The target is the PTS transporter subunit EIIB from Brachyspira, possibly just one domain of it.

Target sequence: MDIKKIASDIVQVAGKENIISVSSCATRLRLIVKDRSLIDDAKMQAIDGVNGVFFNSNQYQIVLGTEIVKNVYDAVVALGVSGINK

Starting nanobody, numbered sequentially along the chain: QVQLVETGGGLVQTGGSLRLSCKASGRTSSIFAMGWFRQAPGKERDFVAKIKFILGSITYADSVKGRFTISRDNASNMVYLLMNNLKPEDTAVYYCAAGILRREPGGYLLVFAYWGQGTQVTVSS

The predicted pose of the binder on its target:
Amino acid sequence: MDIKKIASDIVQVAGKENIISVSSCATRLRLIVKDRSLIDDAKMQAIDGVNGVFFNSNQYQIVLGTEIVKNVYDAVVALGVSGINK
Amino acid sequence: QVQLVETGGGLVQTGGSLRLSCKASGRTSSIFAMGWFRQAPGKERDFVAKIKFILGSITYADSVKGRFTISRDNASNMVYLLMNNLKPEDTAVYYCAAGILRREPGGYLLVFAYWGQGTQVTVSS
């Protein structure tokens, strides 16, 4: 899997200007976003490595699984998104 | 409500090629992805390749990358696995699977919910 491409695709589908912050837990990448309605769920679900999409607790959540979630989080932060892990 | 039928298995020598086919029927409009898995005797079922129907995203297992090609014919609900440069370790029953987006509270989860009966691929040395 290409971690950098997965991260880039997530940021592009969500809209970089739309993302306030990113965090991760166990299996999910979590985005706090300005406007959830700007995100096309079908396009997000089509990204390699994405196994589910949820919107709960005012967070846009992307199921990536335990093996890649940390690496994708780091790559999203490297693209200039504000990380709130650590 | 989705039925999958695999064809194209058989016996082939090392270095040879086979093309597997999978036809989906029934409520095929719900299918979000199709893929191939395999199970060798005494081993667990392993992922081989999948294709998502939106955007056409393709994923391969590392063990088959560069040798196998998955493709899709949207008009006929057919998915193919072209297997080149076959090795004895590719010997397995190959299963076609269809993935759907299962509704869950707050979202959707991709689940491979439908499976074919499998087709035997045997690679002799």

Every structure and effect described here comes from a model's prediction of the interface, and none is measured.

The first mutant changes the binder's threonine 59 to valine and leucine 110 to serine. Thr59, in CDR2, hydrogen-bonds to the target's Asp48; Leu110, in CDR3, rests against the target's Asn51 and pairs with its backbone. The predicted effect is that binding gets much weaker. No reliable pose emerges. Valine lacks threonine's hydroxyl and serine offers little packing, so either could be responsible.

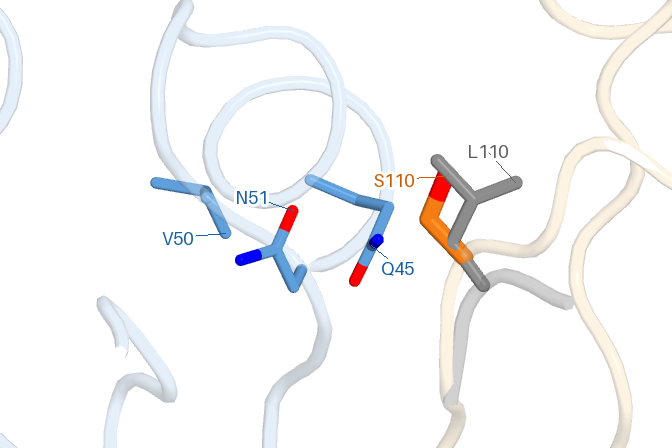
Leucine 110 to serine, with the old side chain gray, the new one orange and the target's Gln45, Val50 and Asn51 blue. Throughout, dashed lines are the polar contacts of just the one model drawn; the discussion ignores those that don't recur across predictions.

Next come isoleucine 54 to leucine and threonine 59 to histidine. Ile54, in CDR2, touches the target's helical Ala46, and Thr59 bonds to its Asp48. Once these swaps are made, the predicted interaction is greatly strengthened. Leu54 reaches the target's Ala42 and Lys43 too, while His59 keeps the hydrogen bond and packs against the target's Met1 and Asp48. Both plausibly help by covering more surface. This mutant becomes the parent, the base for further swaps.

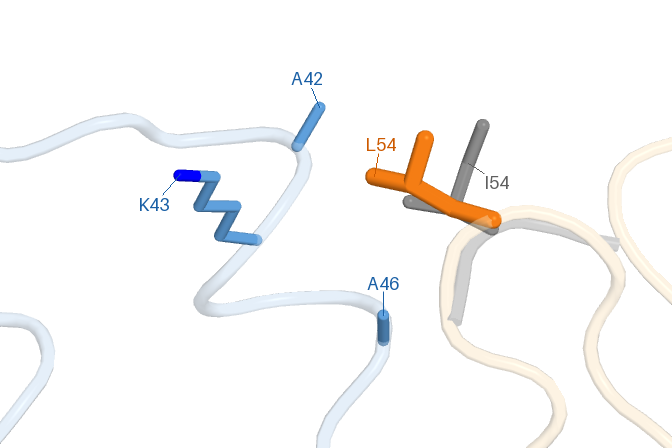
Isoleucine 54 to leucine, beside the target's Ala42, Lys43 and Ala46.

Serine 57 to glycine is paired with leucine 110 to aspartate. Ser57, in CDR2, grazes target residues 46 to 48, and Leu110 lies against the target's Asn51. If the binder takes on both, its engagement is expected to be severely impaired. The model cannot place it confidently. Glycine may loosen the loop, or aspartate may be costly to bury.

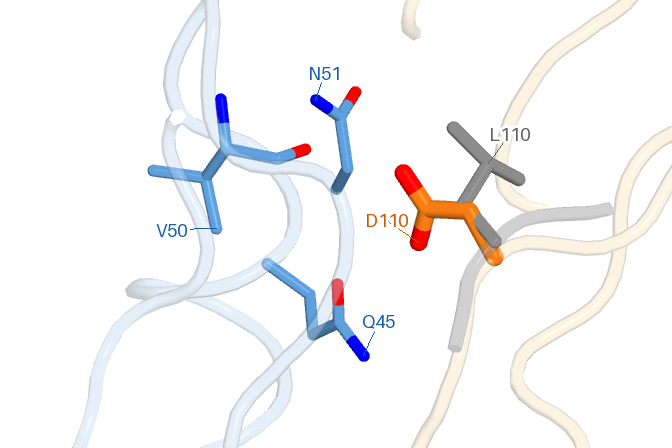
Leucine 110 to aspartate, near the target's Gln45, Val50 and Asn51.

Another mutant carries lysine 52 to arginine and glycine 106 to aspartate. Lys52, in CDR2, hydrogen-bonds to the target's backbone at Gln45, Ile47 and Val50; Gly106, in CDR3, pairs with the backbone of the target's Phe55. Bearing these swaps, the binder is expected to bind far less strongly. Its pose is uncertain. Arginine keeps the charge, but its broad tip may not fit where lysine's compact amine does. Asp106 could also contribute.

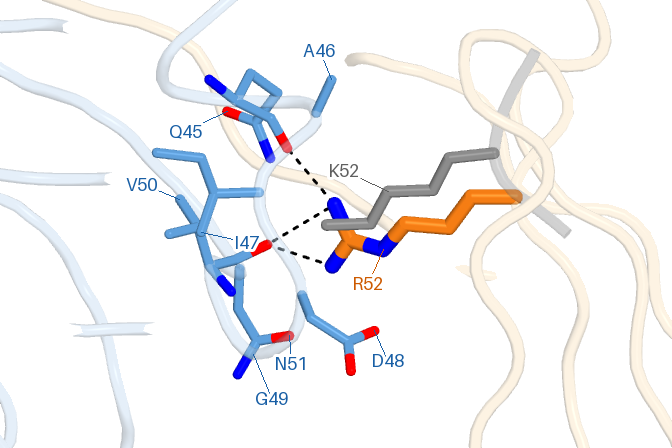
Lysine 52 to arginine, with target residues Gln45 through Asn51.

Leucine 55 to arginine comes with serine 57 to phenylalanine. Leu55, in CDR2, sits on the target's Ala46, which Ser57 only brushes. This mutant is predicted to lose much of its affinity. Arg55 still touches Ala46 and Phe57 meets the target's Ala46 and Ile47, but the binder's His59 lets go of Asp48. The added bulk may push that end of CDR2 away.

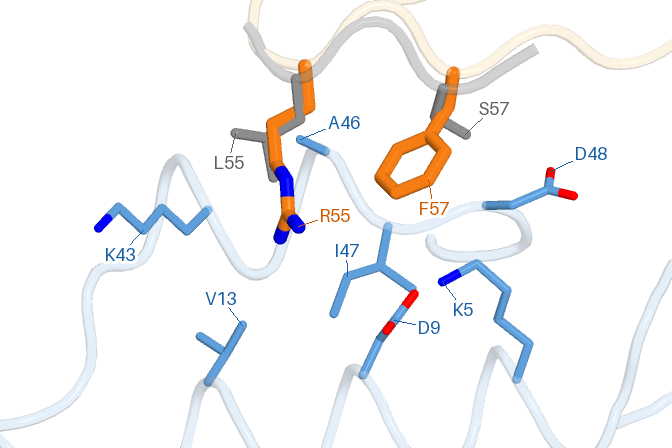
Serine 57 to phenylalanine and leucine 55 to arginine, near target residues including Ala46, Ile47 and Asp48.

Leucine 55 to glutamate alters only that contact with the target's Ala46. Per the model, it probably lowers affinity sharply. No dependable pose is found. A carboxylate seems a poor partner for alanine's methyl group.

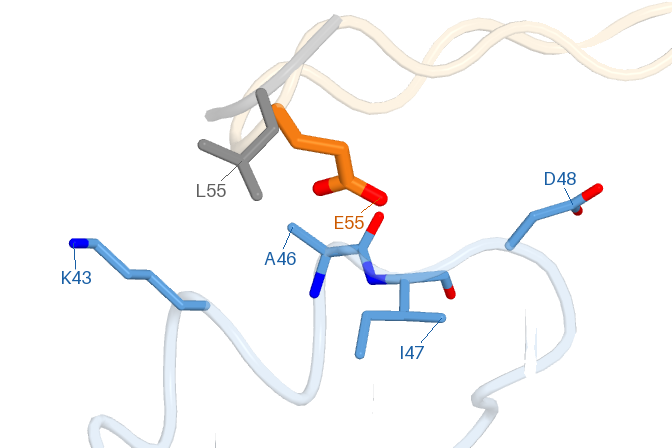
Leucine 55 to glutamate, laid onto the parent's pose beside the target's Lys43, Ala46, Ile47 and Asp48.

Leucine 55 to glycine is combined with histidine 59 to threonine. Leu55 covers the target's Ala46, and His59 its Met1 and Asp48. The predicted effect is weaker binding. Gly55 makes no lasting contact, and Thr59 keeps only the bond to Asp48. Lost packing at either position could explain it.

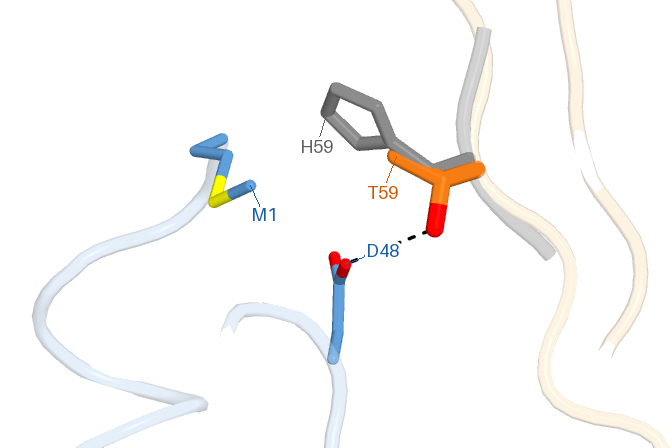
Histidine 59 to threonine, beside the target's Met1 and Asp48.

Leucine 54 to alanine shortens the side chain spanning the target's Ala42, Lys43 and Ala46. With this swap, the modelled interaction is badly undermined. Ala54 scarcely reaches Ala46, and a new bond from the binder's Ser57 to that residue's backbone does not compensate. Leucine's reach along the helix appears important.

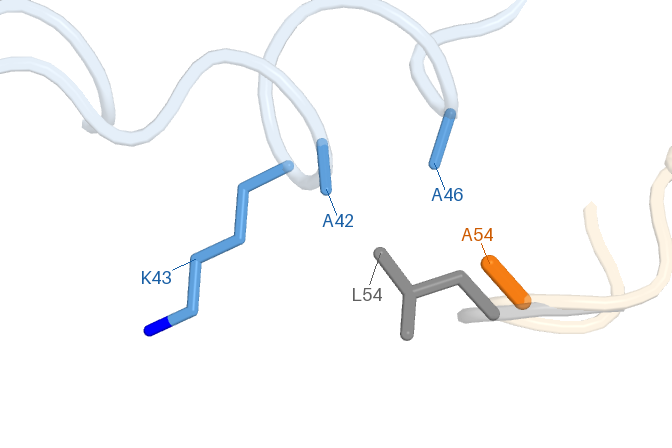
Leucine 54 to alanine, beside the target's Ala42, Lys43 and Ala46.

In CDR3, glutamate 104 to isoleucine joins glycine 107 to leucine. Glu104 leans on the target's Phe54, and Gly107 skims its Val53 and Phe54. If the binder takes on this pair, engagement is predicted to be greatly impaired. The model settles on no trustworthy pose. Leucine may crowd the target's strand, though the two swaps cannot be separated.

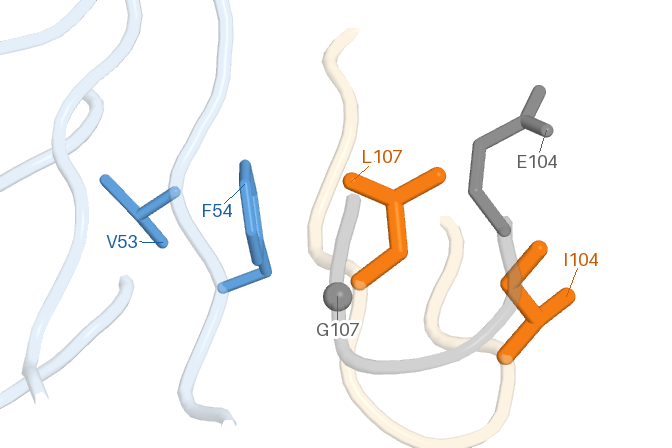
Glycine 107 to leucine and glutamate 104 to isoleucine, by the target's Val53 and Phe54.

Also in CDR3 are leucine 101 to histidine and glycine 106 to methionine. Leu101 touches the target's Gln45, and Gly106 pairs with its Phe55. So altered, the binder is predicted to bind much less strongly. Yet the old contacts persist, His101 hydrogen-bonds to Gln45, Met106 reaches the target's Asn56, and the binder's Ser57 bonds to the backbone of Ala46. The contacts do not explain the loss.

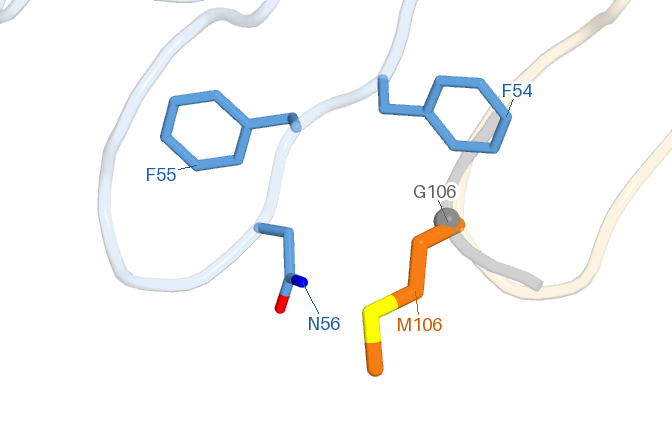
Glycine 106 to methionine, along the target's Phe54, Phe55 and Asn56.

Tyrosine 108 to serine changes a CDR3 residue whose backbone pairs with the target's Val53. This mutant gains affinity in the model. Ser108 keeps the pairing and adds a hydrogen bond to the target's Gln45, probably because its short side chain holds a hydroxyl at the right distance. It becomes the parent.

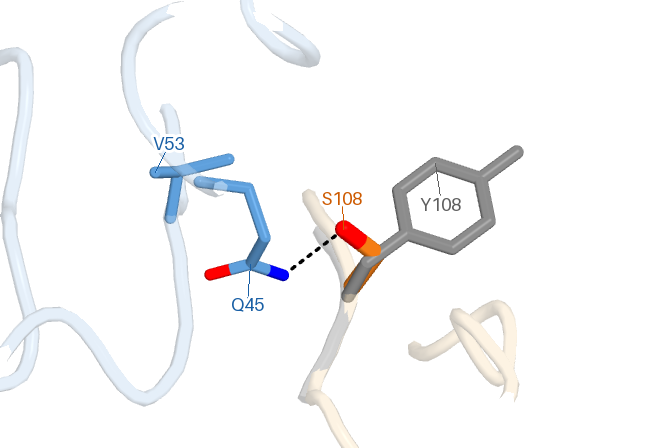
Tyrosine 108 to serine, with the target's Gln45 and Val53.

Serine 29 to aspartate accompanies serine 57 to threonine. Ser29, in CDR1, has no stable target contact, while Ser57 lightly touches the target's Ala46 and Asp48. Per the model, the pair probably boosts affinity. Asp29 stays out of contact, but Thr57 hydrogen-bonds to the backbone of Ala46 and packs against Asp48. Threonine is the likelier contributor, though it is not tested alone. Both swaps pass into the new parent.

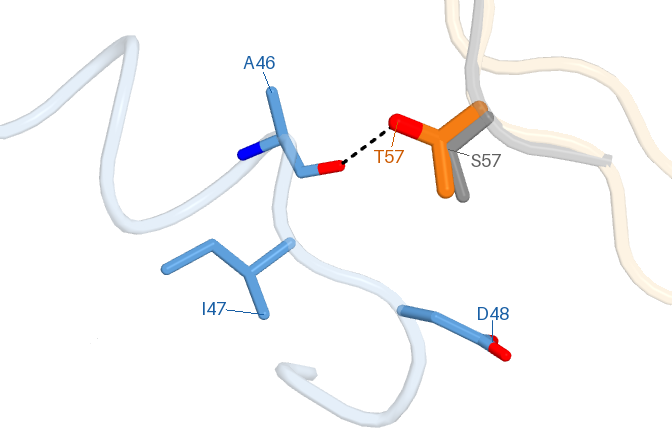
Serine 57 to threonine, beside the target's Ala46, Ile47 and Asp48.

Serine 108 to leucine replaces a residue bonded to the target's Gln45 and Val53. The expected effect is far weaker binding. Only the Val53 pairing survives, and the binder's Leu109 loses its contact with the target's Phe54. Together with the tyrosine result, this suggests the site prefers something small and polar.

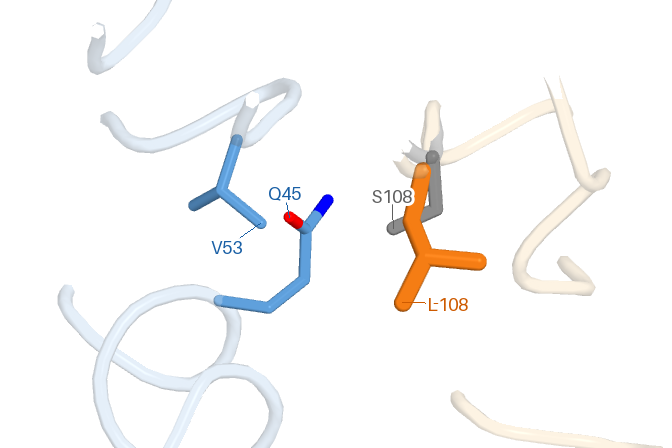
Serine 108 to leucine, with the target's Gln45 and Val53.

Threonine 57 to proline is made with leucine 109 to isoleucine. Thr57 engages the target's Ala46 and Asp48, and Leu109 its Phe54. Once both are in place, the predicted interaction is heavily undermined. Pro57 and Ile109 still touch Asp48 and Phe54 respectively, but the Ala46 bond is gone. Proline cannot donate a hydrogen bond, which may matter, as may isoleucine's different branching.

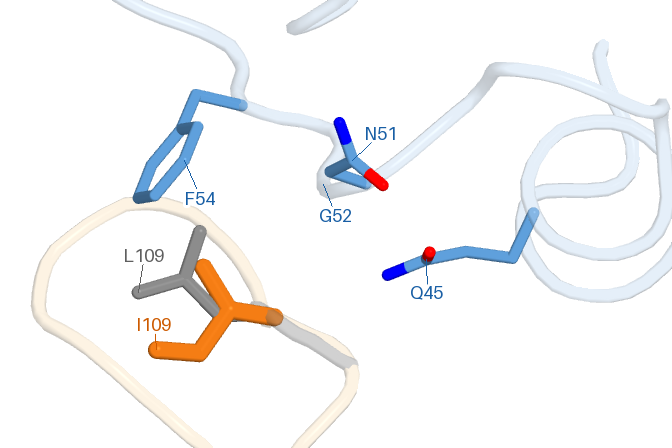
Leucine 109 to isoleucine, near the target's Gln45, Asn51, Gly52 and Phe54.

Leucine 55 to phenylalanine and leucine 101 to tyrosine put rings where leucines meet the target's Ala46 and Gln45, respectively. If the binder takes them on, its modelled engagement suffers greatly. The pose becomes unreliable, perhaps because one or both rings are too large to sit against the helix.

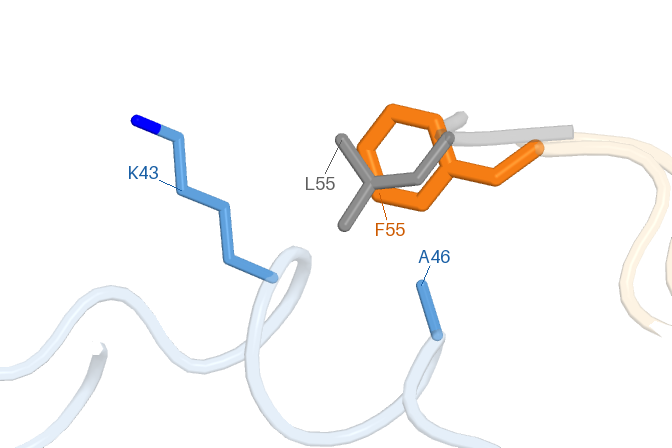
Leucine 55 to phenylalanine, beside the target's Lys43 and Ala46.

Lysine 50 to asparagine comes with lysine 52 to aspartate, both in CDR2. Lys50 just brushes the target's Asn51, while Lys52 bonds to the backbone of its Gln45, Ile47 and Val50. Bearing these swaps, the binder is expected to bind far more weakly. No convincing pose appears. Aspartate is short and cannot donate hydrogen bonds to backbone carbonyls, making it the likelier cause.

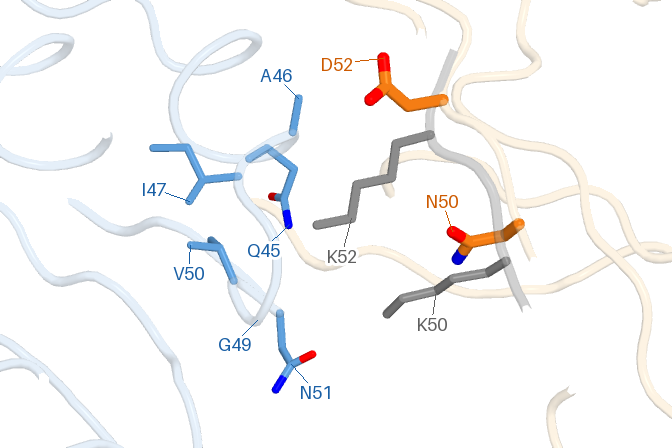
Lysine 52 to aspartate and lysine 50 to asparagine, near the target's Gln45, Ile47, Val50 and Asn51.

Glutamate 104 to aspartate is paired with leucine 110 to isoleucine. Glu104 touches the target's Phe54, and Leu110 pairs with the backbone of its Asn51. This mutant loses a great deal of predicted affinity. Both contacts remain, so they leave the drop unexplained.

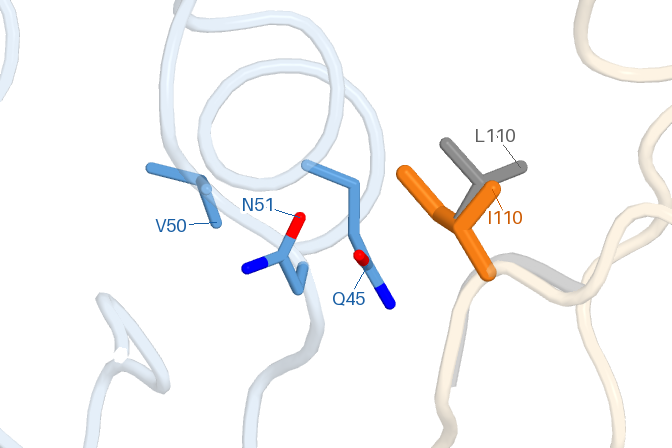
Leucine 110 to isoleucine, near the target's Gln45, Val50 and Asn51.

Leucine 54 to proline joins leucine 109 to phenylalanine. Leu54 spans the target's Ala42, Lys43 and Ala46, and Leu109 rests on its Phe54. Per the model, these swaps probably lower affinity steeply. Phe109 adds contacts with the target's Gly52 and Val63, but Pro54 retains only Ala46, and the binder's His59 releases Asp48. The weakened CDR2 contacts may outweigh any gain.

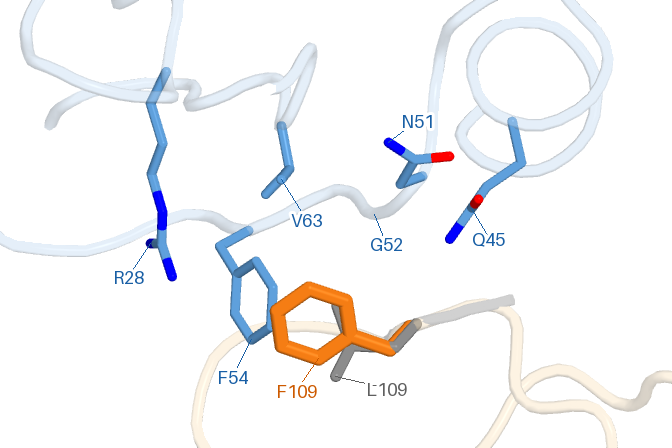
Leucine 109 to phenylalanine, among target residues including Gly52, Phe54 and Val63.

The best design overall is the parent carrying Asp29, Leu54, Thr57, His59 and Ser108. Its interface is modelled with confidence, and it is predicted to bind far better than the starting nanobody.

Final sequence: QVQLVETGGGLVQTGGSLRLSCKASGRTDSIFAMGWFRQAPGKERDFVAKIKFLLGTIHYADSVKGRFTISRDNASNMVYLLMNNLKPEDTAVYYCAAGILRREPGGSLLVFAYWGQGTQVTVSS

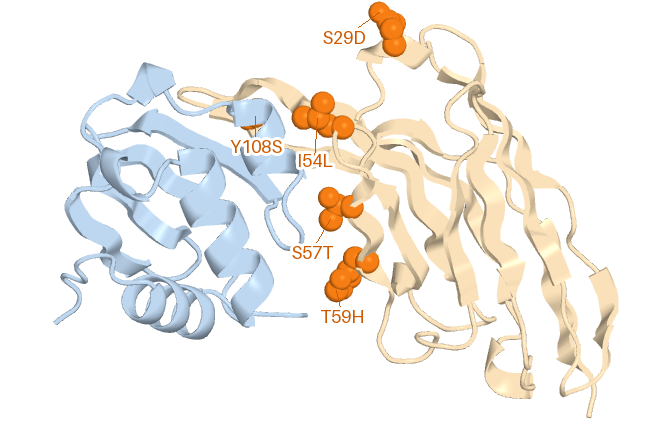
The final complex, with the target pale blue, the binder pale orange and the side chains that differ from the start as orange spheres.

The predictions favor a binder that covers the target's helix around Ala46 and the loop after it with CDR2, while CDR3 pairs with the strand from Asn51 to Phe55. On the helix, they favor nonpolar cover from the binder's Phe32 and leucines at 54, 55 and 101. At the loop, they favor Lys52 bonding to the target's backbone, with Thr57 and His59 flanking the target's Asp48. Along the strand, the binder's Gly106, Ser108 and Leu110 supply backbone bonds, its Glu104 and Leu109 cover the target's Phe54, and the small, polar Ser108 also reaches the target's Gln45.

Single swaps argue against alanine at binder position 54, a negative charge at 55 and bulky side chains at 108. Paired swaps, less decisively, argue against replacing Lys52 or Leu110, adding side chains at Gly106 or Gly107, and placing proline at 54 or 57. Extra contacts alone do not ensure better predicted binding, especially when the binder's His59 loses its hold on the target's Asp48.